Researcher: The target is 3-oxoacyl-ACP synthase from Fluviicola, or possibly one domain of it, and the binder is a 94-residue minibinder. These are the starting sequences.
Target: MDKRTLFQLLTAGISEKITSLQADIADLQKGMTEDSKSSAGDKFETAREMAQQELVKLSKQLNEQHRLKSLLANQPIEHTLQVQPGSLVQTNKGLFLIGIPIGNNFFEGKKLTGIGLGAPLGQLLLHKKKADQVFFNNQQFIIEEIY
Starting binder: SRRRRVEELLRRFLEKMRRILRALAEAEEEEEEEDGDDDDGGDEVDILASESYEDADGKERVLFVHLTVLQGSESYAEIFRRFMRRVRRALRQL

Co-folded model of the target and the binder:
């Protein structure tokens, strides 16, 4: 699988997650409207407060997915000699997407881990070249390919 | 034919899903332990698949399918059913 196809797959996955979050938010908002019919007492206000907190949580998750989608769309596809943000790096310890913190993804029988630039491993790999090595958590990472 | 295209895509997604489930089962088996009654490792795991096909105009198109699962909480049969339901939904729109 080439890098362009992988980024399209990841983008489609983020888009599907956005759709799911939007549906969850709509369902939550509908429930809050229906629960506004009077149910006297503090229990109604507590349930409303919990629903509002969940709405904020889901909205934050939705915003993060939009941010990740834009971040991924703005990455260069072209091969580079050094690891930089957007680099897809094959190591002896796994396949990493640098600078896009999407976590563990399983595709085509493979595992991809998206790590942010703020993560220690991301910092260690940045600017490295093919055949370079880094040590992290008492393990040797050897850069086998940068796509 | 359209029907043949849909059946071939479904078969290819089935093969991919079987490989993905095997990989997930192997990973979870290695991590399975009885002292883990508290599961703060309930991180979301994303499952991604795509298949290319040629549309009626001869253009190459790509069909994407995605599923997010909570690691360790869903049975593999349920994950399989959820994934294939999404595949079938996508294929109906061809």
How does the starting design sit?

Modeller: In silico only: the poses are modelled, and effects on binding are judged from how a model rates the interface, so nothing here is measured. In the modelled pose, the binder's first strand runs along the target's edge near Asn104 to Phe106. Binder Asp46 and Leu48 make backbone hydrogen bonds there, and Leu48 also reaches target Leu9 and Leu10. Binder Leu24, on helix 1, and Val45 cover target Phe106. On strand 2, binder Phe64 lies over target Gln8, Leu9 and Ala12, while His66 meets Gly13 and Glu16. Two salt bridges sit further out: binder Lys16 with target Glu108, and binder Arg86 with target Glu16.

Researcher: The first trial is p.Met17Leu, on helix 1 of the binder. Should this variant bind the target worse than the starting design?

Modeller: Met17 has no lasting contact with the target. No, it should bind better, by prediction, so Leu17 enters the template. Leu17 doesn't touch the target either, so the contacts don't explain the gain. An effect within the binder itself is possible.

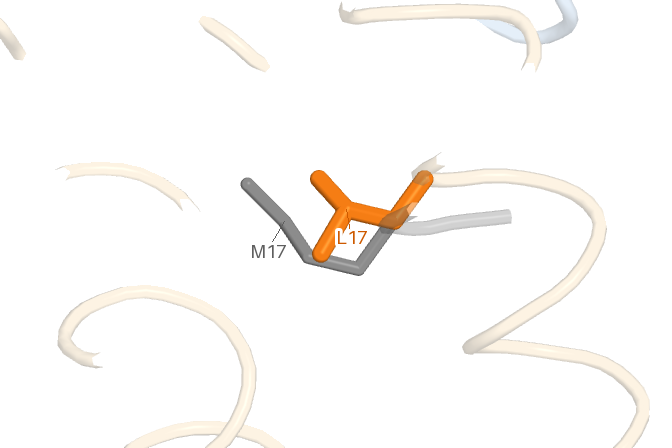
Close-up of p.Met17Leu, with the old side chain in gray and the new one in orange; target residues would be blue, but none is close enough to be drawn. In every panel, a dashed line is a polar contact in that particular model; the description keeps to bonds found in a majority of the models.

Researcher: Now p.Asp46Thr, on strand 1. In the template, Asp46 forms a salt bridge with target Lys17, packs against Asn105 and shares backbone hydrogen bonds with Asn104 and Phe106. Which direction does the affinity for the target move?

Modeller: Downward, and a long way, in the prediction. The template keeps Asp46. Thr carries no charge, so it can't replace the salt bridge, but the model finds no pose it trusts, and the cause stays open.

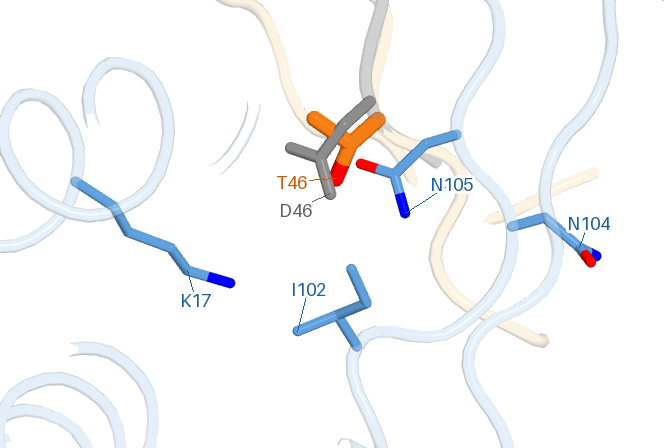
Close-up of p.Asp46Thr beside target Lys17, Ile102, Asn104 and Asn105.

Researcher: What would you expect if p.Leu24Glu + p.Asp46Ala + p.Ser50Asn were applied to the binder? Leu24 covers target Phe106, Asp46 has the contacts just described, and Ser50 only grazes target Leu9.

Modeller: Expect much weaker binding, going by the model. The template is unchanged, and the variant's placement is too uncertain to read contacts from. Glu24 would set a charge against an aromatic ring, which is probably unfavorable, but three swaps came together and none can be singled out.

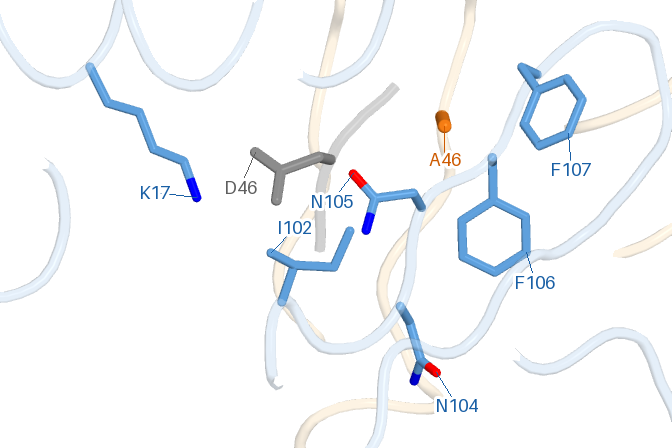
Close-up of p.Asp46Ala, laid onto the earlier design's pose, near target Lys17, Asn104, Asn105 and Phe106.

Researcher: Next is p.Leu24Ile + p.Phe64Gln. Leu24 again covers target Phe106, and Phe64 lies over Gln8, Leu9 and Ala12. Is binding impaired?

Modeller: Yes, severely impaired, as predicted, so both swaps are dropped. No dependable pose survives. Gln64 is polar where the target offers Leu9 and Ala12, a likely cost, though Ile24 may contribute too.

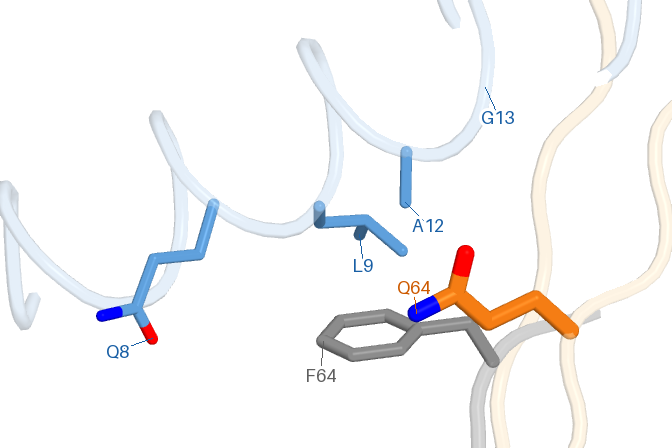
Close-up of p.Phe64Gln with target Gln8, Leu9, Ala12 and Gly13.

Researcher: Take p.Asp46Tyr + p.Leu48Arg + p.Phe64Ile, all on the two strands. Leu48 packs on target Leu9 and Asn105 and pairs through its backbone with Phe106; Asp46 and Phe64 are as before. Does binding get worse or better?

Modeller: Much worse, most likely, according to the model, and the template stays put. The interface can't be placed with confidence. Arg48 would bring a positive charge to a spot where Leu met target Leu9, which is probably a poor match. The other two swaps can't be cleared of blame.

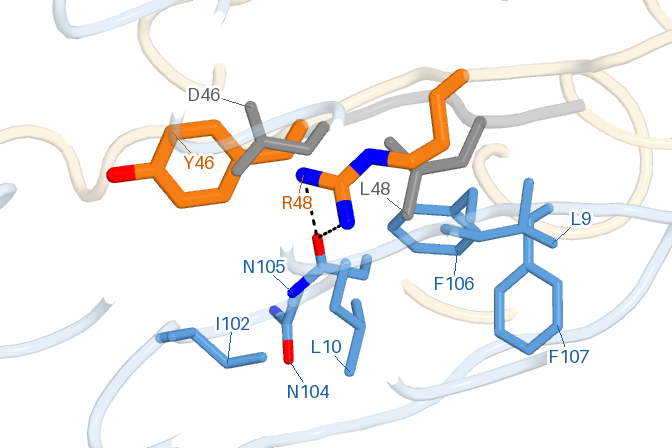
Close-up of p.Asp46Tyr and p.Leu48Arg around target Leu9, Leu10, Asn105 and Phe106.

Researcher: The next trial is p.Asp46Thr + p.His66Pro. Asp46 still has its salt bridge to target Lys17 and its backbone bonds, while His66 packs on Gly13, Glu16 and Lys17. Is this variant going to bind the target worse?

Modeller: No, better, in the prediction, and both swaps join the template. Thr46 now hydrogen-bonds to target Lys17 and keeps the backbone pairing and the contact with Asn105. Pro66 sits against Ala12, Gly13 and Glu16. Elsewhere, binder Thr68 gains a hydrogen bond to target Glu16 and Arg86 packs on that same residue, while Lys16 packs less closely on Glu108. Thr46 fared badly beside His66, so its neighbor seems to matter. Pro66 without Thr46 is untested here.

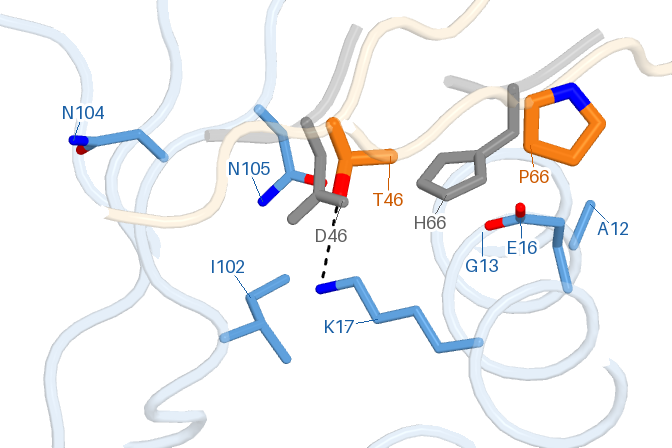
Close-up of p.Asp46Thr and p.His66Pro with target Ala12, Gly13, Glu16, Lys17 and Asn105.

Researcher: Consider p.Phe64Leu alone. Phe64 covers target Gln8, Leu9 and Ala12. Should it bind worse than the template?

Modeller: No, about the same, by the model's estimate; the template keeps Phe64. Leu64 still covers Gln8 and Leu9 but gives up Ala12. Binder Ser50 picks up Leu9, while three contacts go: Ile20 with Phe107, Thr46 with Lys17 and Thr68 with Glu16. Leu is smaller than Phe but still greasy, which probably suits target Leu9 well enough.

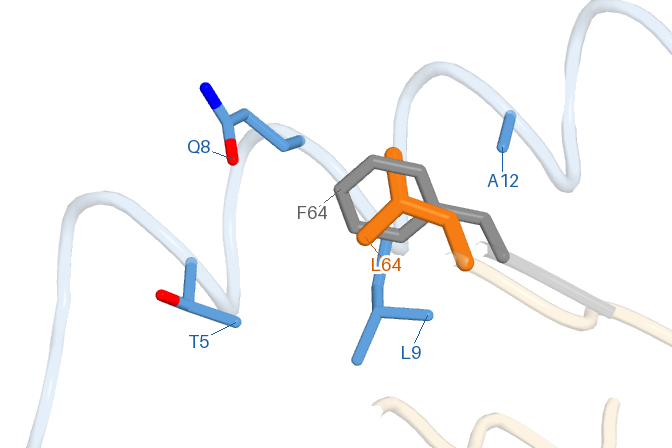
Close-up of p.Phe64Leu with target Thr5, Gln8, Leu9 and Ala12.

Researcher: Which direction does the affinity move with p.Lys16Arg + p.Glu34Leu? Lys16, on helix 1, has a salt bridge with target Glu108, and Glu34, in a loop, just brushes target Gln139.

Modeller: Downward, in the prediction, though not drastically, and neither swap is kept. Arg16 preserves the salt bridge and Leu34 still brushes Gln139, so the contacts don't account for the drop.

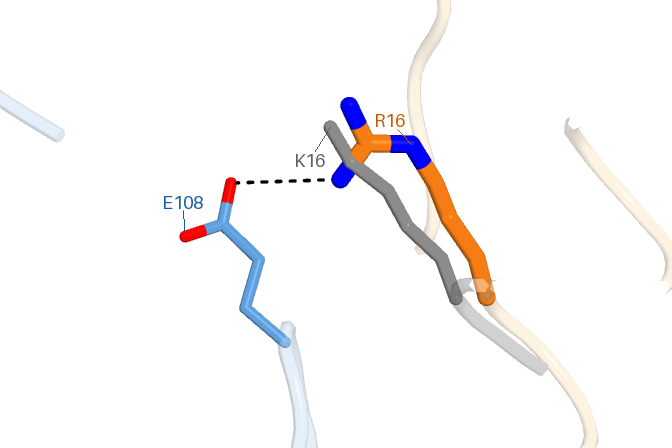
Close-up of p.Lys16Arg facing target Glu108.

Researcher: What would you expect from p.Val45Ala + p.Ile47Leu + p.Phe64Leu? Val45 packs on target Phe106, Ile47 scarcely reaches it, and Phe64 covers Gln8, Leu9 and Ala12.

Modeller: Expect stronger binding, probably, on the model's reading. All three swaps go into the template. Ala45 still meets Phe106, Leu47 now packs on it properly, and Leu64 covers Leu9 and Ala12. The fuller greasy cover on Phe106 may help. Leu64 alone made little difference, so the gain seems to need at least one of its companions, but which one is unresolved.

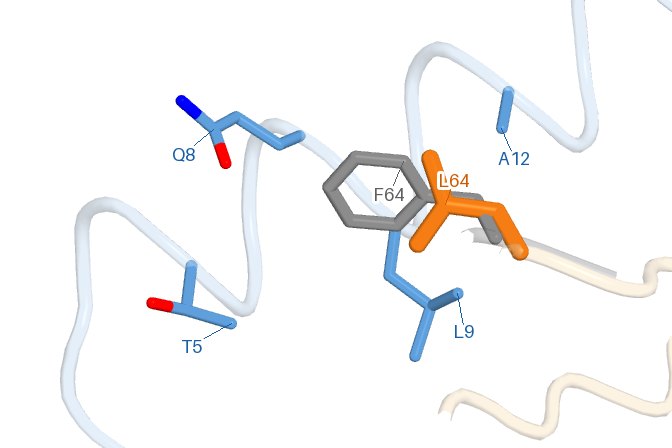
Close-up of p.Phe64Leu, made alongside p.Val45Ala and p.Ile47Leu, with target Thr5, Gln8, Leu9 and Ala12.

Researcher: Is binding impaired by p.Ala23Trp + p.Leu24Lys + p.Thr46Glu? On helix 1, Ala23 packs on target Gly109 and Lys110, and Leu24 on Phe106. Thr46 hydrogen-bonds to Lys17 and pairs with Asn104 and Phe106 through its backbone.

Modeller: Yes, heavily impaired, by prediction, and the template stands. The model can't commit to a pose. Lys24 would swap a greasy side chain for a charged one beside Phe106, a likely penalty, but the trial doesn't separate it from the other two.

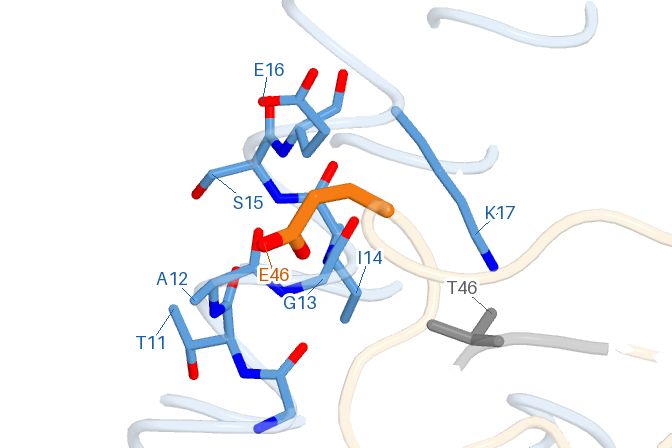
Close-up of p.Thr46Glu, laid onto the earlier design's pose, with target residues Leu10 to Lys17.

Researcher: Does binding get worse or better with p.Glu31Asp + p.Leu48Asp? Glu31 only skims target Asn104 and Lys111; Leu48 packs on Leu9, Leu10 and Asn105 and pairs with Phe106 through its backbone.

Modeller: Far worse, most likely, in the model's view. The template keeps Glu31 and Leu48, and the variant has no reliable placement. Asp48 would put a negative charge where Leu met two target leucines, which is the likelier problem; Glu31Asp keeps the charge and only shortens the side chain.

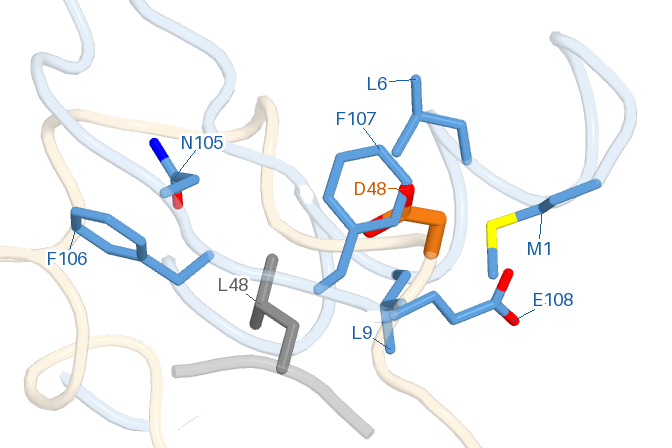
Close-up of p.Leu48Asp, laid onto the earlier design's pose, near target Leu9, Asn105, Phe106 and Phe107.

Researcher: Then p.Ala23Glu + p.Thr46Glu. Ala23 touches target Gly109 and Lys110, and Thr46 bonds to Lys17. Is this variant going to bind worse?

Modeller: Yes, much worse, as modelled, and neither swap is carried forward. Two negative charges near two target lysines might look attractive, yet no credible pose results. Glu is bulkier than either residue it replaces, which may be part of the cost.

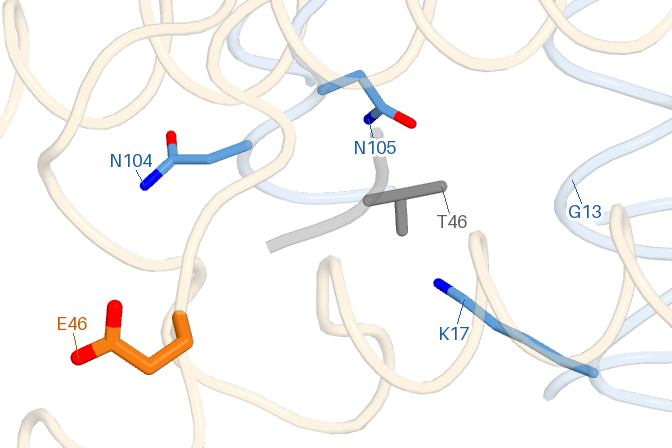
Close-up of p.Thr46Glu, laid onto the earlier design's pose, with target Gly13, Lys17, Asn104 and Asn105.

Researcher: Should p.Ile20Leu + p.Leu47Ile + p.Pro66His bind worse than the template? Ile20 packs on target Phe106 and Phe107, Leu47 on Phe106, and Pro66 on Ala12, Gly13 and Glu16.

Modeller: Yes, far worse, by prediction; the template holds. The pose becomes untrustworthy. Ile47 was tolerated in earlier templates, so it's unlikely to be the whole cause. His66 again sits beside Thr46, the pairing that fared badly before, but Leu20 is also new.

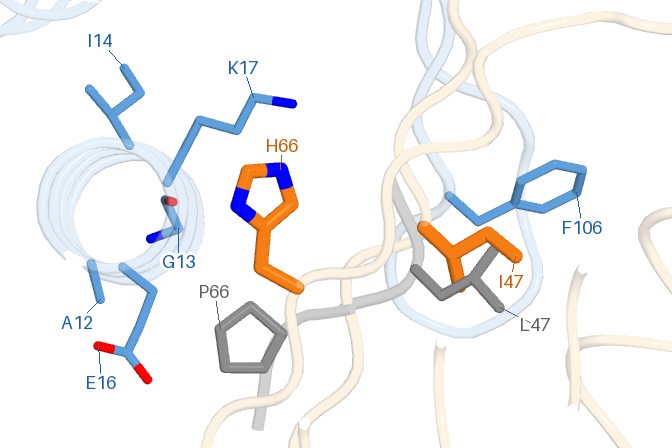
Close-up of p.Pro66His and p.Leu47Ile with target Ala12, Gly13, Glu16, Lys17 and Phe106.

Researcher: Which direction does the affinity move with p.Thr46Asp? Thr46 has its hydrogen bond to target Lys17 and its backbone bonds to Asn104 and Phe106.

Modeller: Downward, and steeply, in the prediction, so Thr46 stays in the template. No firm pose is left to inspect. Asp46 served the starting design, so its charge alone doesn't explain this. The surroundings have changed since, including Pro66 in place of His66.

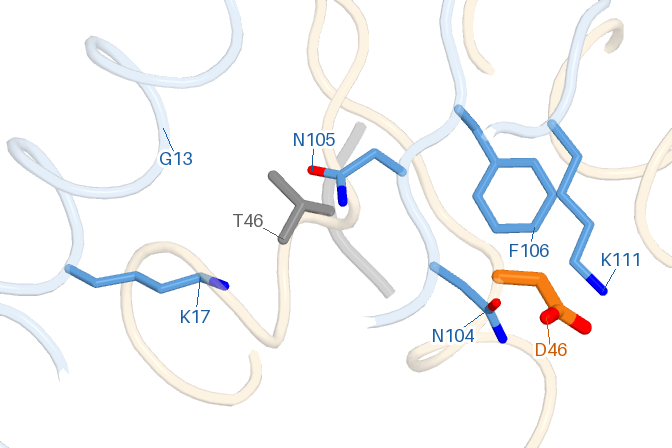
Close-up of p.Thr46Asp, laid onto the earlier design's pose, with target Lys17, Asn104, Asn105 and Phe106.

Researcher: What would you expect if p.Ile20Met + p.Thr46Leu were applied? Ile20 packs on target Phe106 and Phe107; Thr46 is as before.

Modeller: Expect weaker binding, likely, though the model still places the binder; the template is unchanged. Met20 packs on Phe106 and Glu108. Leu46 keeps the backbone bonds and touches Asn105, but its greasy side chain can't hydrogen-bond to Lys17. That loss may contribute, yet the same bond vanished with p.Phe64Leu at no clear cost. Contacts also shift nearby: binder Leu48 moves from Asn105 to Phe107 and Glu108, Ala23 leaves Gly109, and Leu64 leaves Ala12.

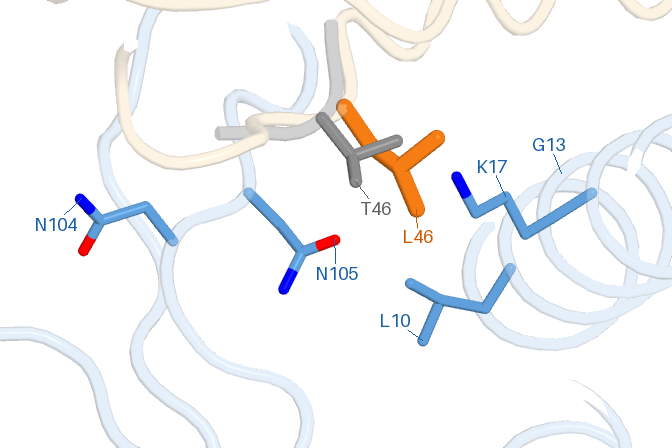
Close-up of p.Thr46Leu with target Leu10, Gly13, Lys17, Asn104 and Asn105.

Researcher: Is binding impaired by p.Leu10Arg + p.Asp40Gly + p.Leu70Arg? They lie on helix 1, in a loop and on strand 2, and none of the old residues has a steady target contact.

Modeller: Not at all; it's enhanced, by prediction, and all three swaps are adopted. The new residues don't hold onto the target either, and binder Lys16 even loses its salt bridge with Glu108. The contacts therefore don't explain the gain, and the swaps can't be ranked among themselves.

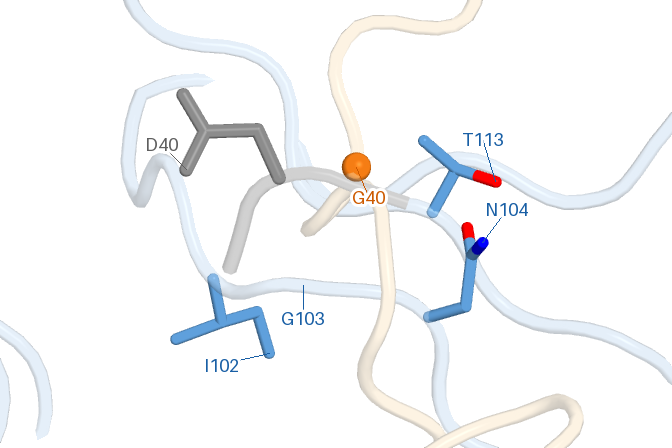
Close-up of p.Asp40Gly, with the old binder laid onto the new pose, near target Ile102, Gly103, Asn104 and Thr113.

Researcher: Which design comes out on top overall?

Modeller: The one just described, with every adopted swap in place. It is predicted to bind far better than the starting design, with a confident modelled interface.
Final binder: SRRRRVEELRRRFLEKLRRILRALAEAEEEEEEEDGDDDGGGDEATLLASESYEDADGKERVLLVPLTVRQGSESYAEIFRRFMRRVRRALRQL

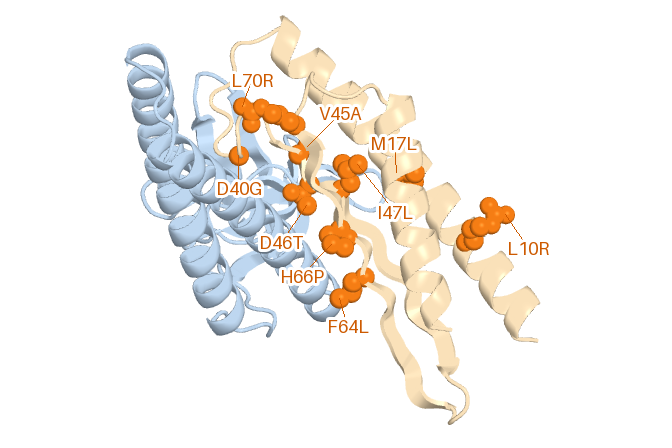
The whole final complex, with the target in pale blue, the binder in pale orange and the side chains that differ from the start as orange spheres.

Researcher: So what does this target want from a binder?

Modeller: The predictions favor a greasy surface over target Phe106, built from binder Ile20, Ala23, Leu24, Ala27, Ala45 and Leu47. They also favor Leu48 and Leu64 against the target's Leu9 region, with strand 1 keeping its backbone bonds to Asn104 and Phe106. Position 64 accepts Phe or Leu, but the trials with Gln or Ile there failed in company. Charged residues at 24 and 48 are best avoided, as is anything large at 23, though none of these was tested alone.

Positions 46 and 66 are best chosen together. Asp46 with His66 and Thr46 with Pro66 both give usable designs, while the mixed pairings fare badly. Around target Glu16, Thr68 offers hydrogen bonds and Arg86 a salt bridge; neither was varied, so their importance is presumed. The salt bridge from Lys16 to Glu108 looks dispensable, since the top design lacks it. Finally, swaps away from the interface deserve a try: p.Met17Leu and the set at 10, 40 and 70 both came with predicted gains that the contacts can't explain.